# Reshaping a nanobody against a VapC toxin

The target is a VapC family toxin from a Gemmatimonadota bacterium, part of a type II toxin-antitoxin system. Its site is largely helical, with loops and strand residues alongside, and mixes charged and hydrophobic side chains.

Target sequence: MNMVIDTSAIIASVMRGPERDALAEAASGHVLIAPGFVRWEVCQALSVMIRQKGIDVVEARRGMEILDNIPLRYVDVDMEQVLSIASRMKGVAADAFLLETAVRYNAPLLTLDRSLGRAAESLGIDVVRMGNQGG

Starting nanobody: QVQLQESGGGLVQAGGSLRLSCAASGSTSGKNVMDWDRQAPGKQRELVATISSDGTTDYADSVKGRFTISRDNAKNTVYLQMNSLKPEDTAVYYCNAYVSIGRYLGRYYWGQGTQVTVSS

A model of the two together, with the target as the first chain:
Amino acid sequence: MNMVIDTSAIIASVMRGPERDALAEAASGHVLIAPGFVRWEVCQALSVMIRQKGIDVVEARRGMEILDNIPLRYVDVDMEQVLSIASRMKGVAADAFLLETAVRYNAPLLTLDRSLGRAAESLGIDVVRMGNQGG
Amino acid sequence: QVQLQESGGGLVQAGGSLRLSCAASGSTSGKNVMDWDRQAPGKQRELVATISSDGTTDYADSVKGRFTISRDNAKNTVYLQMNSLKPEDTAVYYCNAYVSIGRYLGRYYWGQGTQVTVSS
């Protein structure tokens, strides 16, 4: 059914990260959803990586091209619930958007961010466990 | 399952040209992105050129104007025309494909590489 995907998992998928095959397997058979800001956050993260000389611009542009091959459904969030979740959390406020989406859609969360994963578990959200990385 | 086979590498003098080929076999239906990467001894692998299934191309700055990526979809083959070769172009060149086969996240496939050596 639905599965929430965050920026960390998207970047690993589109930038040929070591987790890419395990992420593809874990996402198989699910409709990938994310709050709309995630698209913005991917571009911002790639921009930071360019400035830090971790990738060049041609690699970032290819990553965005690959993202266009992912049929990701961007969804709205309930802002009152986002604020409620954020008031109970420590850490990055943007995580509350991902958590609200997972709660609203009763969907598991696919992420490589351990802090977001722990926050999700504290709210009763299933965090997708990946098997061994593909070979 | 997709398999990639590179060919066309070899030894060439500076200023010369080579044309690399990457033939894909297996199931390649749908959209894909095909790349040429290279890795010189002791250096990190770098993206050289990329081409989408709709024909959109992009290049690393170091090869712009000298290299041309193209594809023949009927033959499932991608080419890299390398002109005005320099000794710094010496590397193993790898073909890579990102292929979506009915899944939301696609898979990456790699060839074994072909050696290009440019003598001064």

Numbering runs sequentially along each chain, without an antibody scheme. Every structure and verdict here comes from computation, and no affinity has been measured. Each design modifies the best one so far, the incumbent, and is compared with it.

## p.Tyr98His

At first pass, p.Tyr98His in CDR3 is predicted to help binding greatly. Like tyrosine, the smaller histidine rests against target Ile66. Elsewhere, binder Ser100 gains a backbone hydrogen bond and side-on contact with target Asn69, and binder Val33 reaches target Arg62, while binder Asn96 loses its hydrogen bond to target Arg16. A smaller ring may let the loops settle better. This design becomes the incumbent.

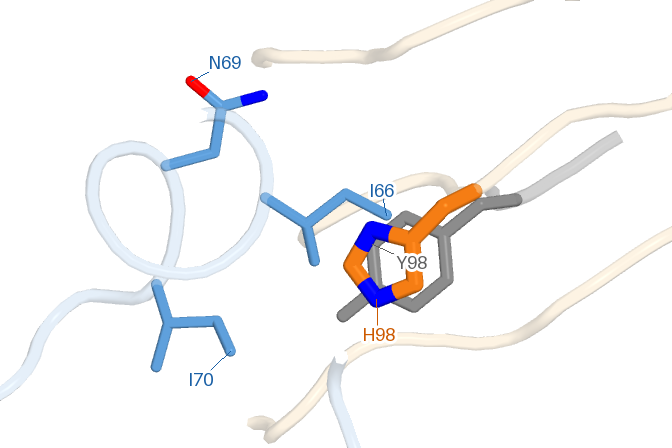
Position 98 in p.Tyr98His, with the old side chain gray, the new one orange, and target Ile66, Asn69 and Ile70 blue. In every panel, a dashed line is a polar contact in that particular model; the text goes by what most predictions agree on, which may be fewer bonds.

## p.Asp35Ser

The p.Asp35Ser change in CDR1 seems to hurt predicted binding badly. A salt bridge to target Arg62 becomes a hydrogen bond, and binder Ser100 loses its bond to the target backbone. Neutral serine is probably a poor substitute for a carboxylate beside arginine. Asp35 stays.

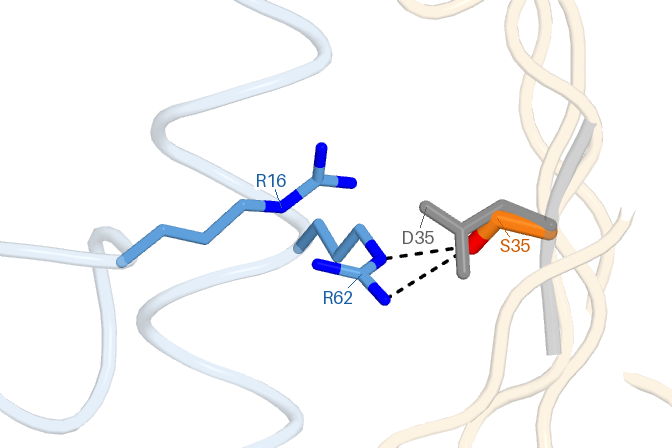
The p.Asp35Ser replacement near target Arg16 and Arg62.

## p.Asn96Tyr

Per the model, p.Asn96Tyr in CDR3 probably lowers affinity sharply. Asparagine only grazes target Arg16, whereas tyrosine lies against it, but binder Tyr108 loses its packing with target Ser13. The bulky ring may crowd this corner, so the incumbent keeps Asn96.

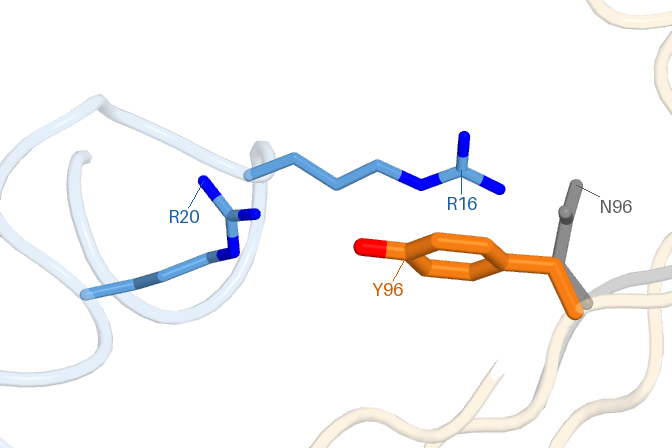
The p.Asn96Tyr replacement with target Arg16 and Arg20.

## p.Val33Ile

For p.Val33Ile in CDR1, the computed consequence is a loss. Valine touches target Arg62 and Ile66, while isoleucine touches Glu65 and Ile66. Binder Asn96 recovers its hydrogen bond to target Arg16, but binder Arg107 loses its salt bridge to target Glu25. Even one extra carbon may be awkward against this helix. Valine remains.

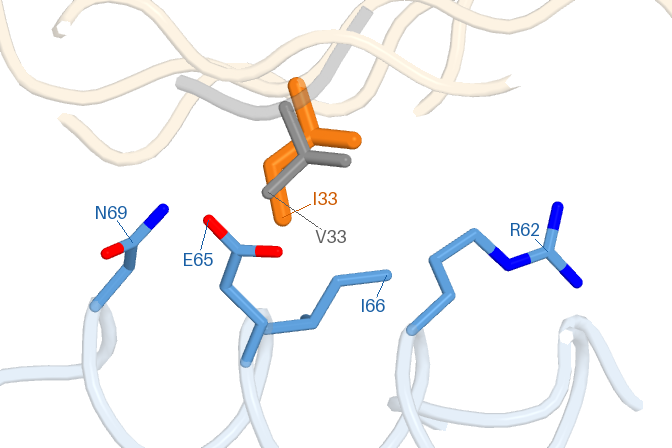
The p.Val33Ile replacement beside target Arg62, Glu65, Ile66 and Asn69.

## p.Ser100Ile

For the p.Ser100Ile variant in CDR3, predicted affinity improves. Isoleucine gives up serine's hydrogen bond to the backbone of target Asn69, but stays against that residue and also reaches Ile70. Covering hydrophobic surface appears to be worth more here than the polar bond. Ile100 joins the incumbent.

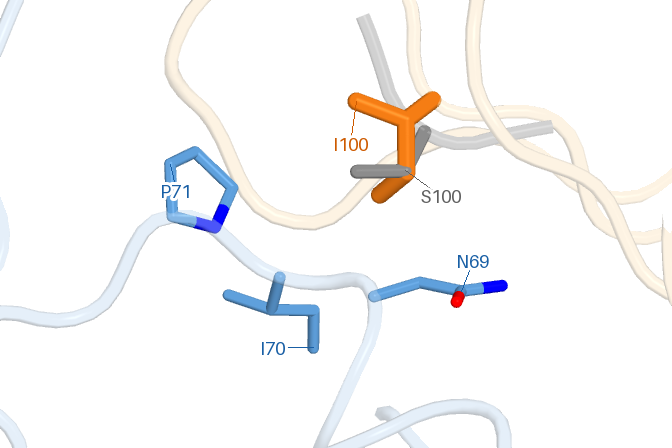
The p.Ser100Ile replacement with target Asn69, Ile70 and Pro71.

## p.Asp35Ser alongside Ile100

If p.Asp35Ser is tested in this new background, it is expected to come out behind the incumbent. Aspartate now forms salt bridges with target Arg16 and Arg62, whereas serine only hydrogen-bonds to Arg62. Binder Thr50 gains contact with Arg62, and binder Asn96 slips off Arg16. The charge again seems to matter, and Asp35 is retained.

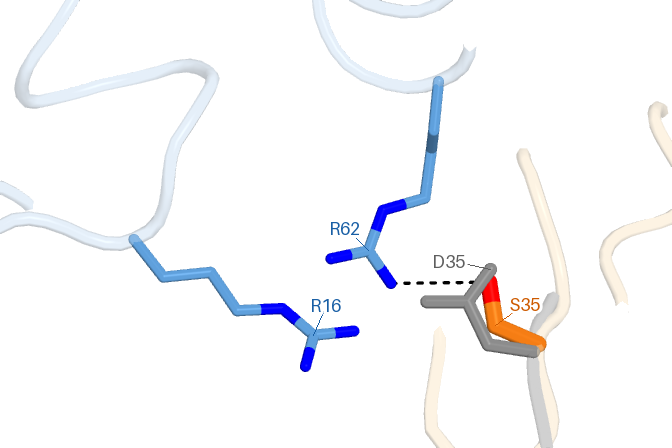
Target Arg16 and Arg62 around the p.Asp35Ser replacement.

## p.Ser52Thr, p.Arg103Gly and p.Tyr104Pro

A quick look at p.Ser52Thr, p.Arg103Gly and p.Tyr104Pro together suggests a large boost to predicted binding. In CDR2, Thr52 sits against target Glu65, which serine only brushed. In CDR3, position 103 goes from an arginine with marginal contacts to a glycine skimming target Ser28. Tyr104 lay against target Ala27 and Ser28, while proline nestles among Ala27, Leu32 and Pro71.

Glycine and proline may favor a turn that fits this hydrophobic patch, though this design cannot apportion the credit. All three replacements are carried forward.

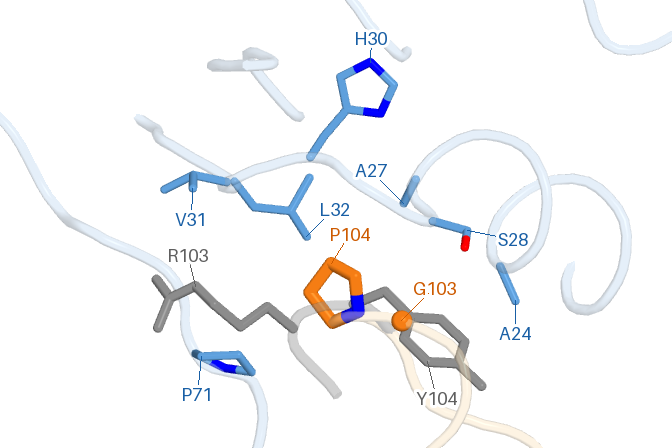
The p.Tyr104Pro and p.Arg103Gly replacements near target Ala27, Ser28, Leu32 and Pro71.

## p.Gly102Leu, p.Gly103Leu and p.Tyr108Ser

The combined p.Gly102Leu, p.Gly103Leu and p.Tyr108Ser change in CDR3 seems to hurt modelled binding. Both glycines skimmed target Ser28; Leu103 now leans on it, while Leu102 finds no stable partner. Tyr108 hydrogen-bonded to the backbone of target Ser13 and Val14 and lay against Ser13, Arg16, Arg20 and Ile66. Serine merely grazes Arg20. Losing that ring is a plausible cause, but so is stiffening the loop. The incumbent stands.

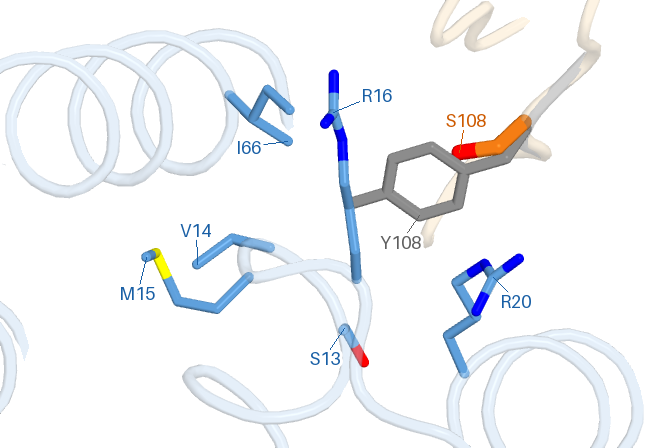
The p.Tyr108Ser replacement among target Ser13, Val14, Arg16, Arg20 and Ile66.

## p.Asn96Gln

According to the model, p.Asn96Gln probably leaves affinity about the same. Glutamine keeps asparagine's contact with target Arg16 and adds a hydrogen bond. However, binder Asp35 loses its salt bridge to that arginine, and binder Arg45 brings a like charge close to it. These effects may cancel, and Asn96 stays.

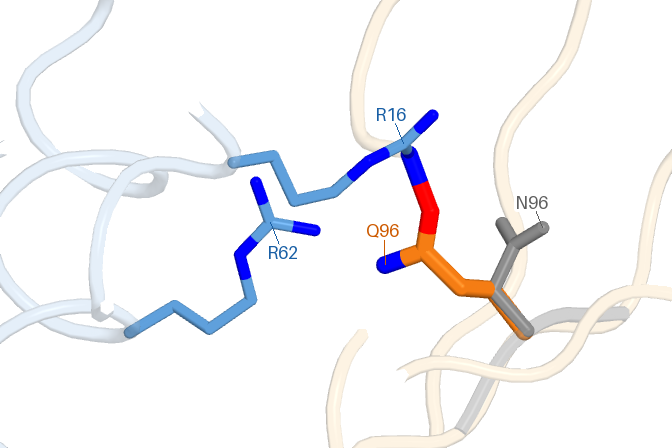
The p.Asn96Gln replacement with target Arg16 and Arg62.

## p.Asp58Arg, p.Asn96Glu and p.Pro104Thr

Together, p.Asp58Arg, p.Asn96Glu and p.Pro104Thr amount to a predicted loss. In CDR2, Arg58 trades aspartate's salt bridge with target Arg61 for one with Glu65, leaving positive charges side by side. Glu96 pairs with target Arg16 and Arg62, but binder Asp35 and Asp37 lose their bridges to Arg16 and Arg62, respectively. Thr104 hydrogen-bonds to the backbone of target Ala27 and lets go of Pro71. The new bonds may simply displace existing interactions. None of these replacements is kept.

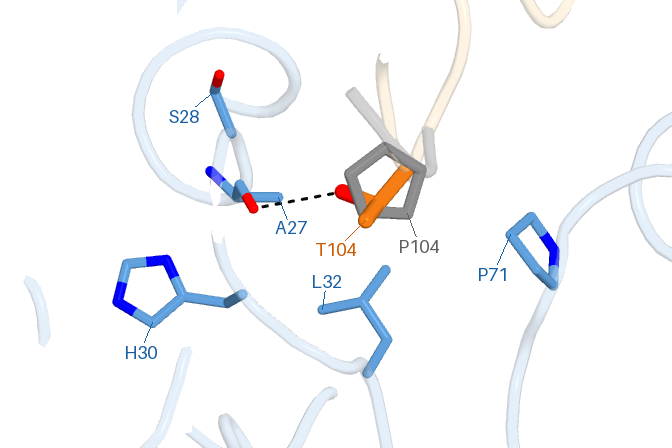
The p.Pro104Thr replacement near target Ala27, Leu32 and Pro71.

## p.Thr52Ser

For the p.Thr52Ser variant, computed affinity holds roughly steady. Serine hydrogen-bonds to target Glu65 where threonine rested against it, and binder Asp37 loses its bridge to target Arg62. This reversion suggests that the earlier triple replacement owed its gain mainly to Gly103, Pro104 or both. The incumbent keeps Thr52.

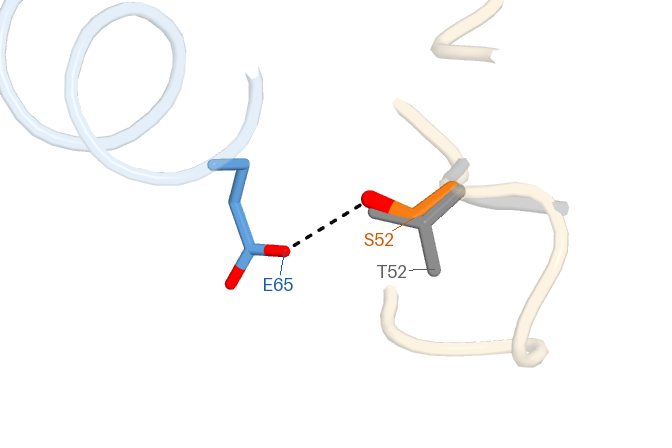
The p.Thr52Ser replacement facing target Glu65.

## p.Val33Leu, p.Tyr59Phe and p.Gly106Arg

If p.Val33Leu, p.Tyr59Phe and p.Gly106Arg are tested together, the prediction is that they fall far behind the incumbent. Leu33 keeps valine's contact with target Ile66 but drops Glu65, while positions 59 and 106 stay marginal to the interface. Binder Asp35 loses its bridge to target Arg16, and Asp37 its bridge to Arg62. Extra bulk at 33 would echo the isoleucine result, though replacing Gly106 could also distort CDR3. The set is discarded.

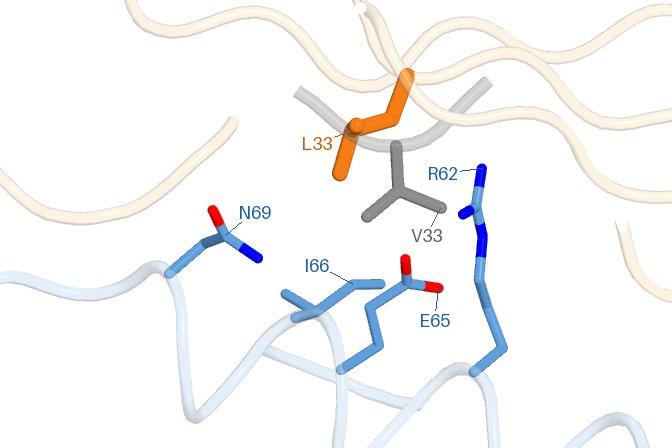
The p.Val33Leu replacement beside target Arg62, Glu65, Ile66 and Asn69.

## p.Tyr59Asp

On a quick pass, p.Tyr59Asp in CDR2 looks neutral for predicted binding. Either side chain makes only glancing contact with target Val58 and Arg61, which probably explains the indifference. Tyr59 remains.

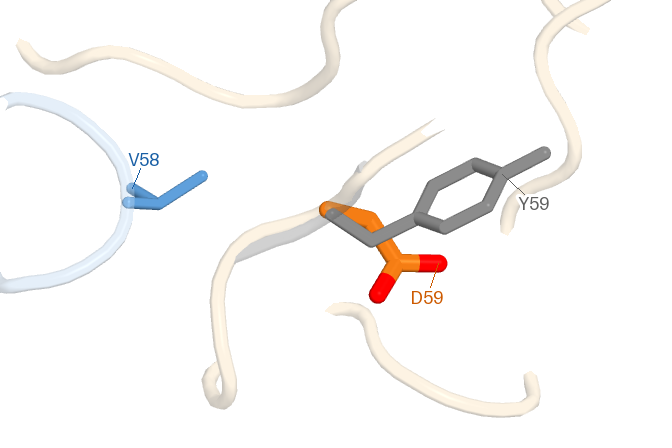
The p.Tyr59Asp replacement near target Val58.

## p.Asn32Gly, p.Asp58Glu and p.Arg107Ile

The p.Asn32Gly, p.Asp58Glu and p.Arg107Ile combination seems to weaken predicted binding. Gly32 in CDR1 gives up a faint contact with target Asn69. Glu58 preserves the salt bridge to target Arg61 but leaves Val58. In CDR3, Arg107 touched target Ala24 and paired with Glu25, whereas isoleucine holds on to nothing. Any of these could contribute, and the incumbent is unchanged.

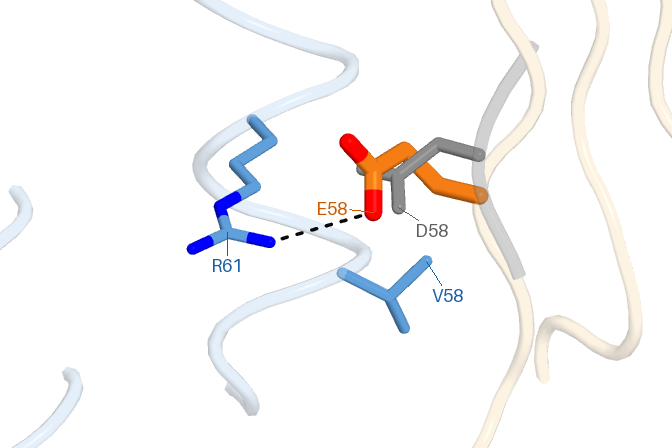
The p.Asp58Glu replacement with target Val58 and Arg61.

## p.Asp35Ser, p.Pro104Ile and p.Tyr108Lys

Per the model, p.Asp35Ser, p.Pro104Ile and p.Tyr108Lys together probably cut affinity steeply. The variant cannot be placed reliably on the target, so its contacts are unknown. It removes the aspartate paired with target Arg16 and Arg62, the proline in the hydrophobic patch, and the tyrosine bonded to the target backbone. Lysine might also be repelled by target Arg16 and Arg20. Nothing is carried forward.

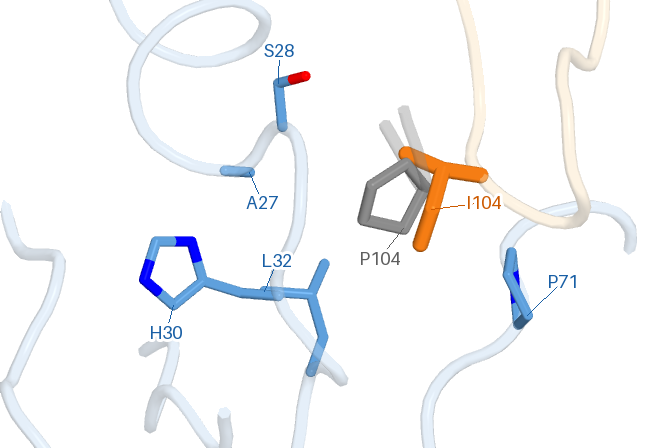
The p.Pro104Ile replacement, overlaid on the incumbent's pose, with target Ala27, Leu32 and Pro71.

## p.His98Leu

For p.His98Leu, the modelled result is a loss. Leucine touches target Ile66 just as histidine does, but binder Asp37 and Thr50 disengage from target Arg62, and binder Val33 from Glu65. The direct contact does not explain why histidine beats both leucine and tyrosine; its compact, polar ring may suit the surroundings better. His98 stays.

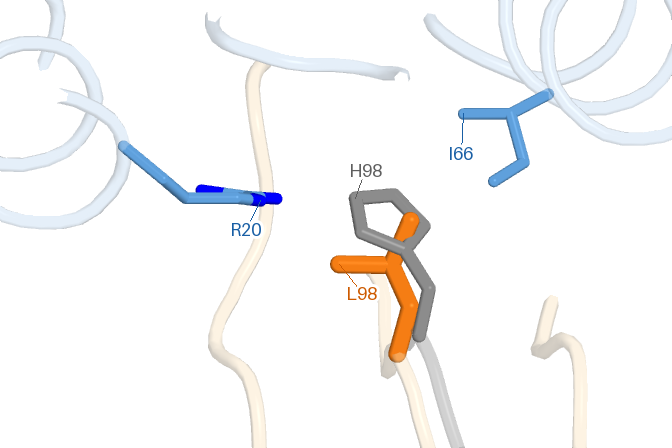
The p.His98Leu replacement with target Arg20 and Ile66.

## The resulting nanobody

The best design carries p.Ser52Thr, p.Tyr98His, p.Ser100Ile, p.Arg103Gly and p.Tyr104Pro. It is predicted to bind far better than the starting nanobody, with a confidently modelled interface.

Final sequence: QVQLQESGGGLVQAGGSLRLSCAASGSTSGKNVMDWDRQAPGKQRELVATITSDGTTDYADSVKGRFTISRDNAKNTVYLQMNSLKPEDTAVYYCNAHVIIGGPLGRYYWGQGTQVTVSS

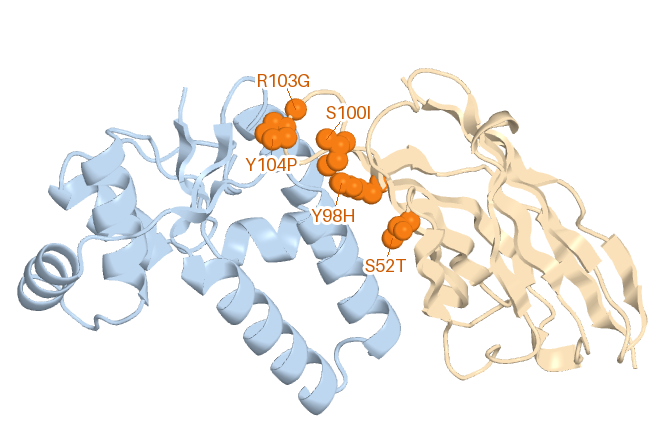
The whole complex, with the target pale blue, the binder pale orange, and side chains that differ from the start as orange spheres.

## What this target wants from a binder

The predictions favor acidic side chains facing the target's arginines: binder Asp35 and Asp37 at Arg16 and Arg62, and Asp58 at Arg61. Only Asp35 is probed alone. Nearby, they favor compact residues, with valine at 33, histidine at 98, asparagine or glutamine at 96, and serine or threonine at 52.

CDR3 supplies the hydrophobic fit. Ile100 covers target Ile70, Pro104 follows Gly103 into the Ala27, Leu32 and Pro71 patch, and the never-varied Leu105 sits among target Ile5, Leu23, Leu32 and Ile70. Binder Tyr108 bonds to the target backbone and Arg107 pairs with target Glu25. Both look worth keeping, though they are only replaced in combinations.

The predictions disfavor serine at 35, larger side chains at 33, tyrosine at 96, and tyrosine or leucine at 98. They also caution against trading established interactions for new ones, since an added hydrogen bond or salt bridge does not by itself make a better design.